Mutations of a helical minibinder against a Methylococcaceae host attachment protein

Target, a host attachment protein from Methylococcaceae (possibly a single domain of it): MSVTRIIVADSSRARFFTLTSRIEPMLELDGLTHAEGRMRGQDEVTDRQGGIAGGHGEGDHTFEAPTDIKHHEAEVFARQIADKLEQGRVNHDYDKLILVAPPAFLGALRQALNDHIQNLVTHSLDKNLVTADESAIREHIL

Starting binder, 70 residues: SNPDLDEMERLLDIPPEEFSVEATQAFMRAEKAAYRRGATADPALRARFERLVERFYRLQDRLLRRYFAQ

Here is the predicted structure of the unmutated complex.
């Protein structure tokens, strides 16, 4: 019997499901939240923009520009997701993997996955379903 | 020319009824290689990269529904 793990995520939250049956609801596992993403996504980037000096002094803050910070935080979170997936792979918790995320984050996810996990991915879907209930997610997949 | 983008495009020319999981994984390998070699840094390459990835996602959605419909 094949176990499919389904990841539904964006840059701030990841939900993990196990699909073993086309008939029964998927089992939702413990998820991940990117605490820095939540705290910063709020961003108070407006507070930092005040500190960044609004476009003129950004030479010193080019590496810390809001866009660059968000890309870095997405890569950090994608790595956290990849680490959890690696734990499951090594423990033989799943045989196949489906990725569901907005396009920009889906790319970050695929870049973070090692080759072993990537060889288990059967589908990548550019859908924003992180707030959807299980039945709605299942309906997009099945 | 970019050989990784060329490979991504070549894979997408496979008819949908013949597009296997192995082709999906080959596409993702070429995509990863293209990204590592800077396809997203050059505006022209980035535009092509994004269009190929968009085509891939549309195909993936179609194939997934068929995969589970059986």
């Amino acid at each position: 019997m094949s176990v499919t793990r389904i990841i539904v995520a964006d840059s701030s939250r990841a939900r993990f499901f196990t699909l073993t049956s086309r008939i029964e609801p998927m089992l939702e596992l413990d998820g991940l939240t990117h605490a820095e993403g939540r705290m910063r996504g709020q961003d108070e980037v407006t507070d930092r923009q005040g500190g960044i000096a609004g476009g003129h002094g950004e030479g010193d803050h080019t590496f810390e520009a809001p866009t660059d910070i968000k890309h870095h935080e997405a890569e950090v979170f994608a790595r956290q997701i990849a680490d959890k997936l690696e734990q499951g792979r090594v423990n033989h918790d799943y045989d196949k993997l489906i990725l569901v995320a907005p396009p920009a984050f889906l790319g970050a996810l695929r870049q973070a996955l090692n080759d072993h996990i990537q060889n288990l991915v059967t589908h990548s879907l550019d859908k924003n379903l992180v707030t959807a209930d299980e039945s709605a997610i299942r309906e997009h997949i099945l | 020319s970019n050989p990784d983008l060329d490979e991504m495009e070549r894979l997408l020319d496979i008819p949908p009824e013949e597009f296997s999981v192995e082709a999906t994984q080959a596409f993702m390998r070429a995509e990863k290689a293209a990204y590592r070699r800077g396809a997203t840094a050059d505006p022209a390459l980035r535009a092509r990269f994004e269009r190929l990835v968009e085509r891939f996602y549309r195909l993936q959605d179609r194939l997934l529904r068929r995969y589970f419909a059986q």

The site runs along the target strand H123 to D126, with R110, Q111, Q118 and N119 on one side and a hydrophobic patch of L19, I98, L125, I141 and L142 on the other. Binder helix 2 covers the polar side, while helix 3 follows the strand to the patch. All structures are computer models, and effects on binding are predicted from them, not measured. Each design is compared with the template, the best sequence up to that point.

Design 1, Q25W+Y57V, is expected to hurt binding greatly. In the template, binder Q25 hydrogen bonds to the backbone of target N119 and V121, and Y57 lies against target P103, L106, S124 and D126 while hydrogen bonding to R110. Tryptophan lacks glutamine's amide and valine lacks tyrosine's reach, but the mutant cannot be placed reliably, so either could be responsible.

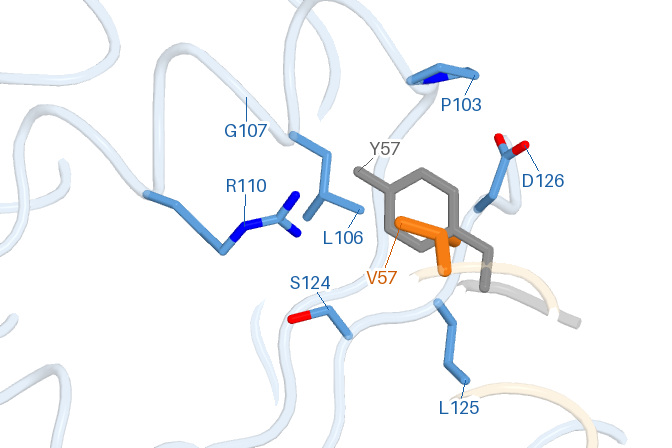
Y57V, with the old side chain gray, the new one orange, and target residues including P103, L106 and R110 blue. The close-ups each come from a single predicted structure, whose polar contacts are dashed; the text follows the consensus of the predictions, so the two can differ.

For design 2, K32Q+Y35R+F68V, predicted binding is much weaker. Binder K32 and Y35 normally rest on target Q111, K32 also bonds to the backbone of target L113, and F68 sits in the hydrophobic patch. The new contacts are uncertain, though valine probably fills the patch less fully than a phenyl ring.

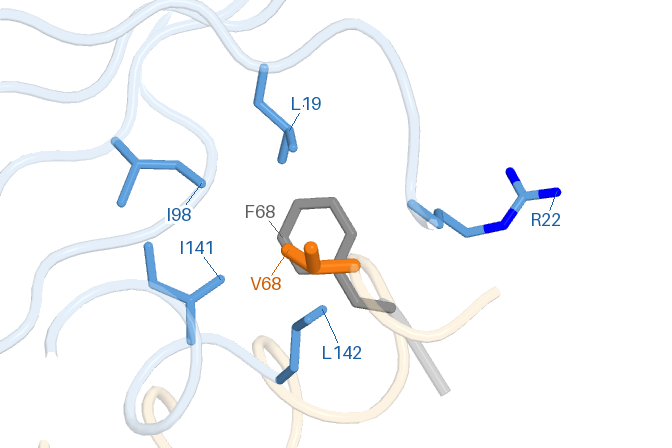
F68V beside target L19, R22, I98, I141 and L142.

Design 3, Y57E+F68L, has weaker predicted binding. It removes the aromatic rings that meet target P103 and L106 at one end of the strand and the patch at the other. Leucine stays hydrophobic, which may limit the damage, but no dependable bound structure confirms this.

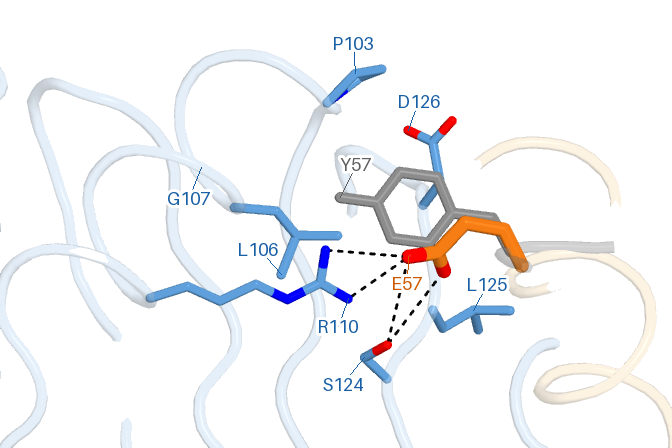
Y57E near target P103, L106, R110 and D126.

M28E+Y57S+A69D, design 4, is expected to hurt considerably. Binder M28 lies against target R110, Q118 and V121, whereas A69 only grazes target R22. The binding mode becomes unclear, plausibly because a charge replaces methionine's nonpolar packing while serine gives up the surface covered by Y57.

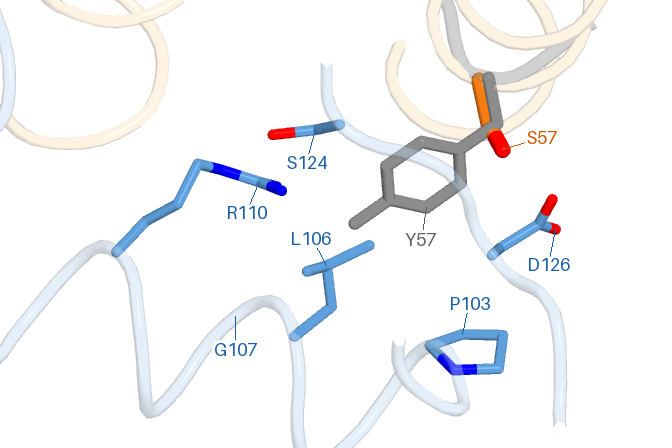
Y57S overlaid on the template pose, near target P103, L106 and R110.

Design 5, M28E+A69M, also gives much weaker predicted binding. Binder Y57 is intact this time, yet the complex is again poorly defined. Since position 69 is peripheral, suspicion falls on M28E: even with target R110 nearby, a carboxylate may be costly to bury against V121.

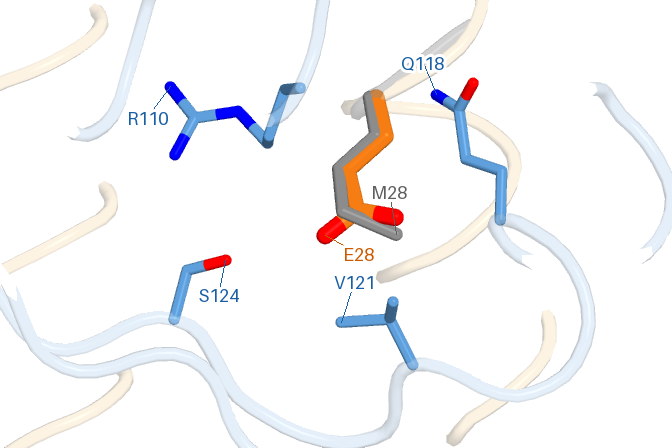
M28E overlaid on the template pose, with target R110, Q118, V121 and S124.

With R36K+Y67F+F68V in design 6, predicted binding is weaker. Binder Y67 leans on target H123 and hydrogen bonds to K96, and phenylalanine lacks the hydroxyl for that bond. Valine offers the patch less surface, while R36 has little contact to lose. Without a reliable structure, these contributions cannot be separated.

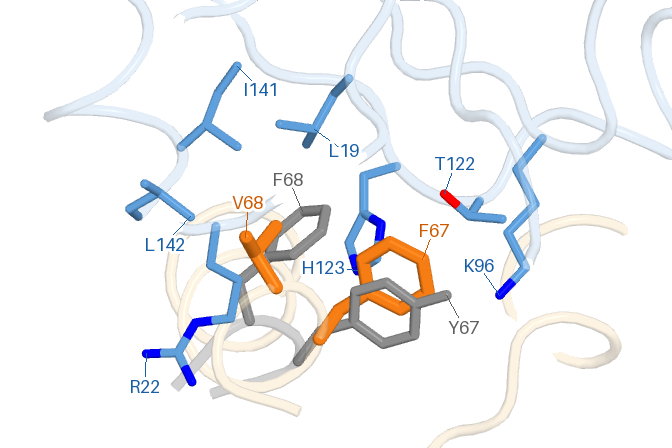
Y67F+F68V near target L19, K96, H123, I141 and L142.

Design 7, V21E+R29T+F68Y, is expected to hurt severely. Binder V21 rests on target T122, and R29 only brushes target Q118 and N119. The mutant's placement is uncertain, but a charge at 21 or a hydroxyl brought to the patch at 68 could each disturb nonpolar packing.

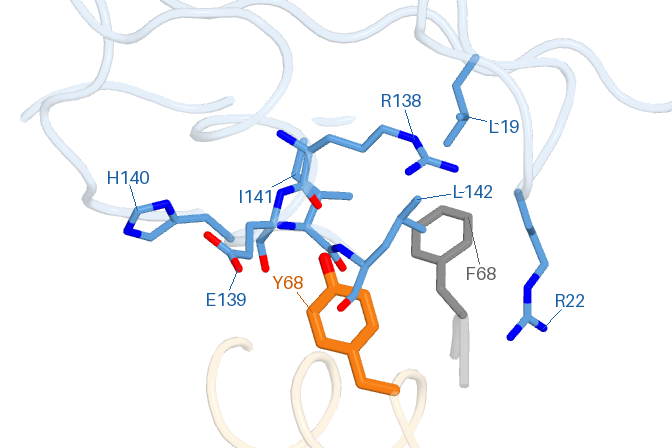
F68Y overlaid on the template pose, near target L19, R22, I141 and L142.

In design 8, M28A+Q60I makes predicted binding much weaker. Alanine removes most of the binder side chain that meets target R110, Q118 and V121. Isoleucine cannot reproduce the hydrogen bond from binder Q60 to the backbone of target S124. Both losses are plausible causes, although the resulting interface is unresolved.

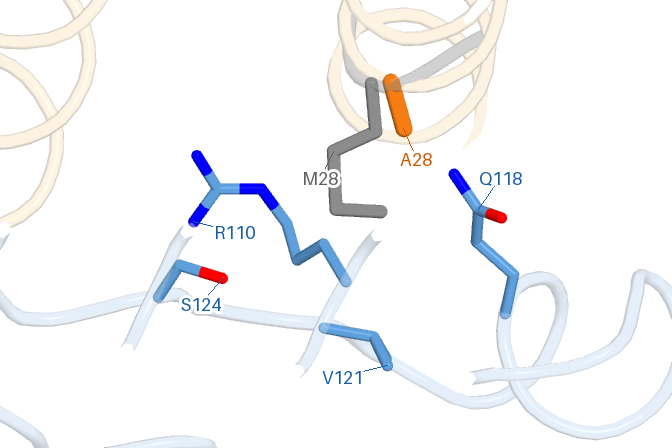
M28A overlaid on the template pose, with target R110, Q118, V121 and S124.

Design 9, Y57R+R65D+F68P, is expected to hurt greatly. It puts a positive charge near target R110, a negative one near target E139, and a helix-disrupting proline in place of the ring that occupies the patch. Any of these could contribute, and no trustworthy bound arrangement emerges.

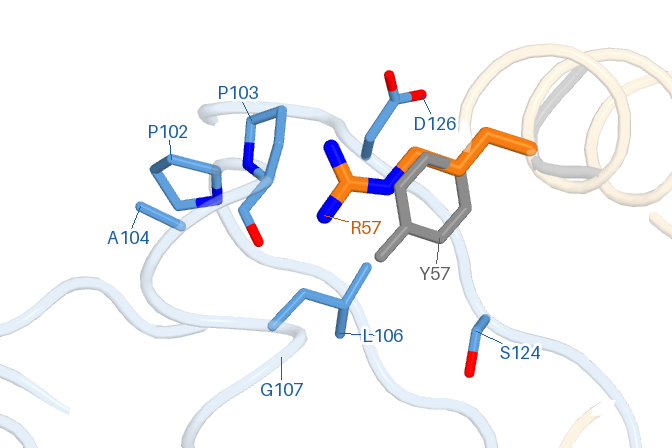
Y57R overlaid on the template pose, near target P103, L106 and D126.

Design 10, A23D+A44E+Y57D, is expected to help and becomes the template. Binder D57 trades tyrosine's broad packing for a salt bridge with target R110, despite lying close to the like charge of target D126. Binder E31, D61 and F68 gain packing against target R110, L125 and R22, respectively, while D61 loses its salt bridge to target K127. Positions 23 and 44 make no lasting contact but may still contribute. In this background, a ring at 57 appears dispensable.

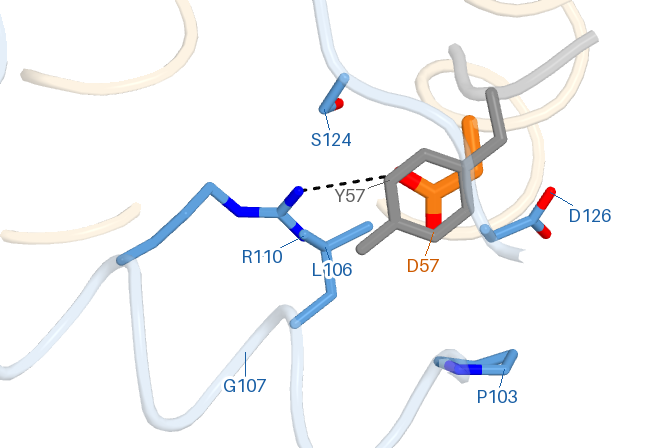
Y57D near target P103, L106, R110 and D126.

Design 11, F19H+E54A, leaves predicted binding about the same and is not kept. Binder positions 19, in a loop, and 54, in helix 3, have no consistent contact with the target before or after mutation, which fits the neutral result.

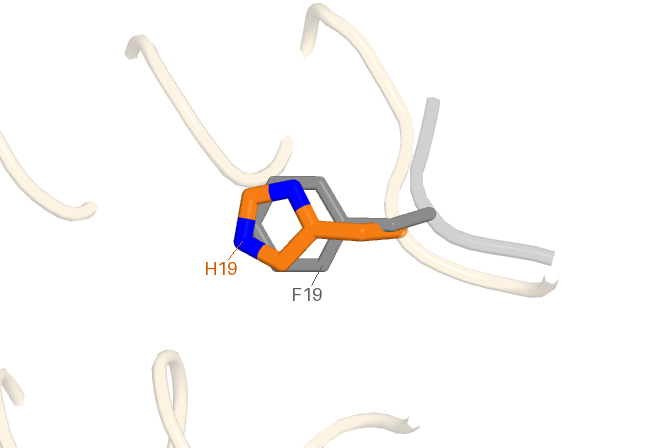
F19H, with no target residue close enough to be drawn.

For design 12, E54A+L64I, predicted binding is much stronger, and both mutations enter the template. Binder I64 keeps leucine's contacts with target H123, L125 and I141 and also reaches I98. Binder D61 leaves target L125 and regains its salt bridge with K127. Because E54A lies off the interface and is also part of neutral design 11, isoleucine is the likelier cause, its branching perhaps fitting the patch more closely.

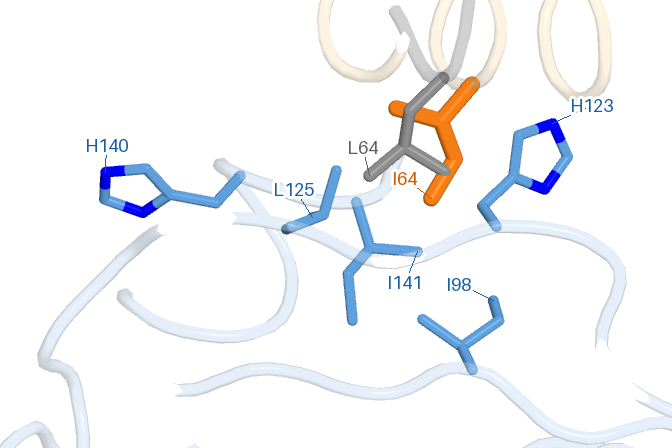
L64I among target I98, H123, L125, H140 and I141.

Design 13, Q25F+E31Y+R65Y, is expected to hurt substantially. In the template, binder Q25 bonds to the backbone of target N119 and V121, E31 pairs with target R110, and R65 now bonds to the backbone of target E139. Bulky aromatics probably replace these polar links poorly, and the mutant has no well-defined position on the target.

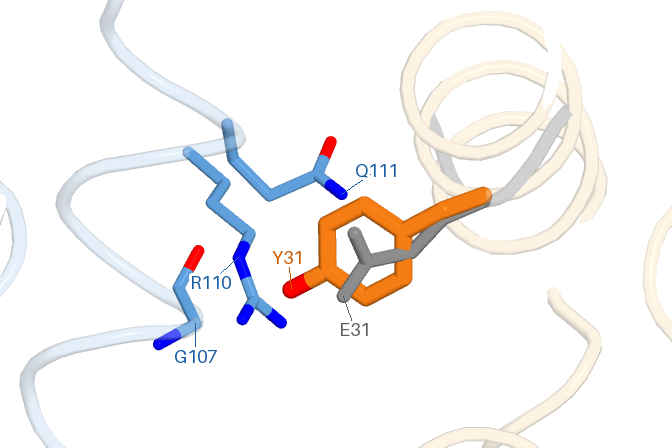
E31Y overlaid on the template pose, with target G107, R110 and Q111.

R29E+R36L+D61S gives design 14 weaker predicted binding. Binder S61 loses aspartate's salt bridge to target K127 and only skims L125 and D126. Positions 29 and 36 give up marginal contacts, and binder Q60 gains packing against target H123. The missing charge pair is the most evident explanation, though it is not tested alone.

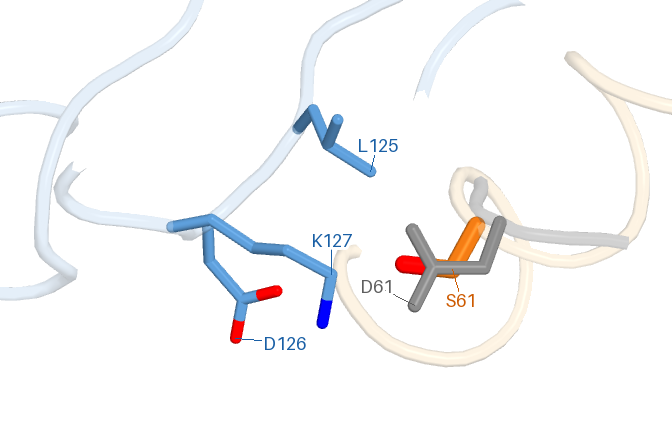
D61S beside target L125, D126 and K127.

Design 15, E31K+Y35I+Q60G, has much weaker predicted binding. Lysine presents a like charge to target R110, isoleucine removes the ring resting on target Q111, and glycine deletes the side chain bonded to target S124 and may loosen helix 3. These are inferences from the template, since the mutant's contacts are uncertain.

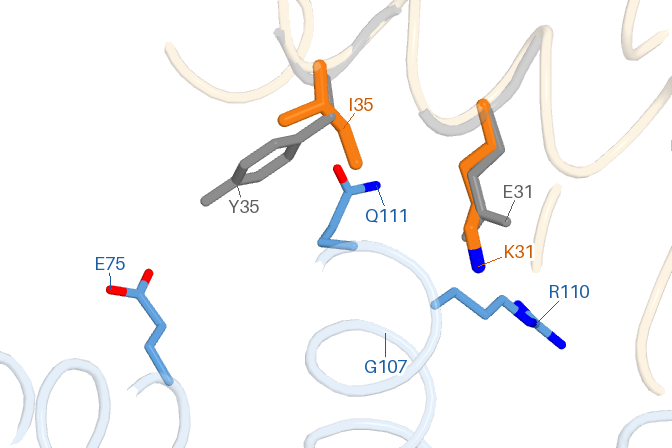
E31K+Y35I overlaid on the template pose, with target E75, G107, R110 and Q111.

Design 16, D57Y+I64L, is expected to hurt greatly. Both mutations restore starting residues. Binder Y57 recovers packing against target L106 and S124 and exchanges the R110 salt bridge for a hydrogen bond, while L64 no longer reaches target I98. Binder F56 also loses contact with target R110, and Q60 gains contact with target H123. The result fits a preference for isoleucine at 64, without excluding a cost at 57.

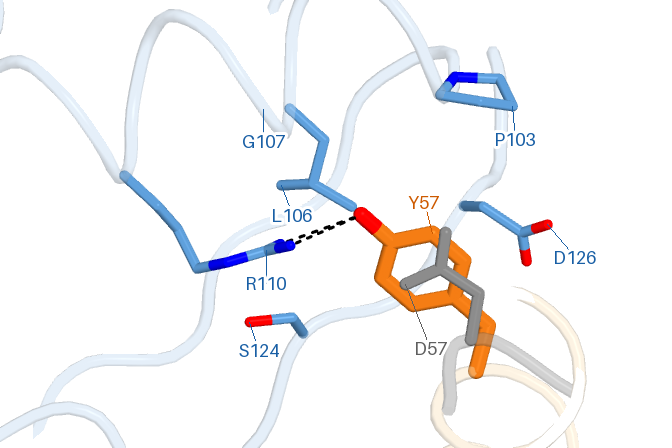
D57Y near target P103, L106, R110, S124 and D126.

With E7R+D57Y in design 17, predicted binding is stronger, and both mutations are kept. Binder Y57 replaces the salt bridge with a hydrogen bond to target R110 and lies against P103, L106, R110 and D126. This also removes the negative charge beside target D126, though binder F56 again loses its R110 contact. Position 7, in helix 1, makes no stable contact, so any effect of R7 is unexplained. Tyrosine's return in an improved design suggests that I64L drives the loss in design 16.

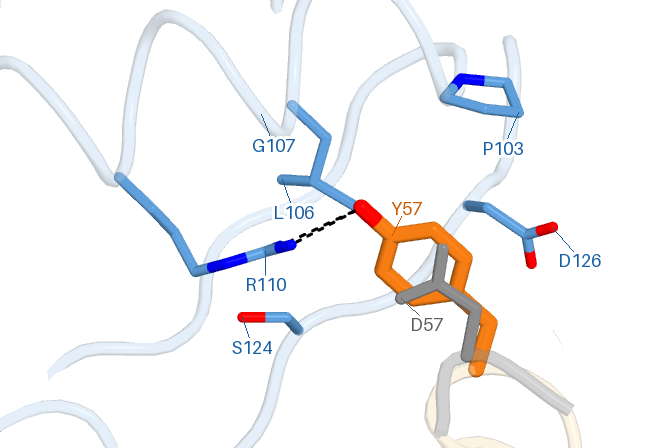
D57Y with target P103, L106, G107, R110 and D126.

Design 17 is the best overall, with much stronger predicted binding than the starting binder. It carries E7R+A23D+A44E+E54A+L64I, of which only L64I is in steady contact with the target.

Final binder: SNPDLDRMERLLDIPPEEFSVEDTQAFMRAEKAAYRRGATADPELRARFERLVARFYRLQDRLIRRYFAQ

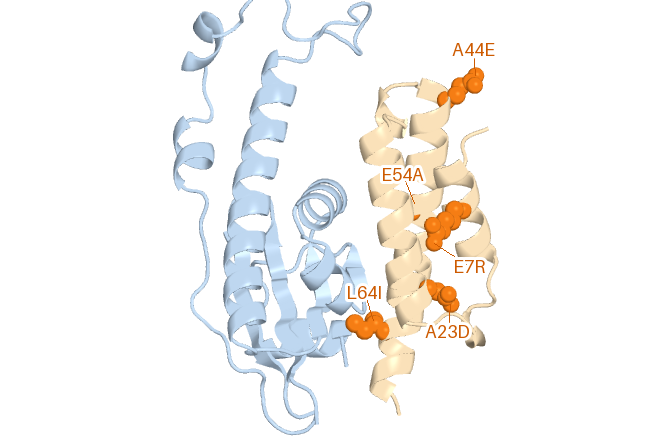
The final complex, with the target pale blue, the binder pale orange and side chains that differ from the start as orange spheres.

Against this target, the predictions favor a binder that fits the hydrophobic patch with isoleucine at 64 and phenylalanine at 68, and keeps methionine at 28 against target R110, Q118 and V121. They favor acidic residues at binder 31 and 61, paired with target R110 and K127, and glutamines at 25 and 60 to hydrogen bond with the target backbone. Binder V21, K32, Y35 and Y67 complete the interface. Position 57 accepts either tyrosine or aspartate, each of which engages target R110.

The predictions disfavor designs that shrink or charge binder M28, remove the acids at 31 or 61, replace the backbone-binding glutamines or substitute F68. Every design changes several residues together, so these preferences remain inferences. The best supported is isoleucine over leucine at 64, where side chains of the same size but different shape accompany large changes in predicted binding in both directions.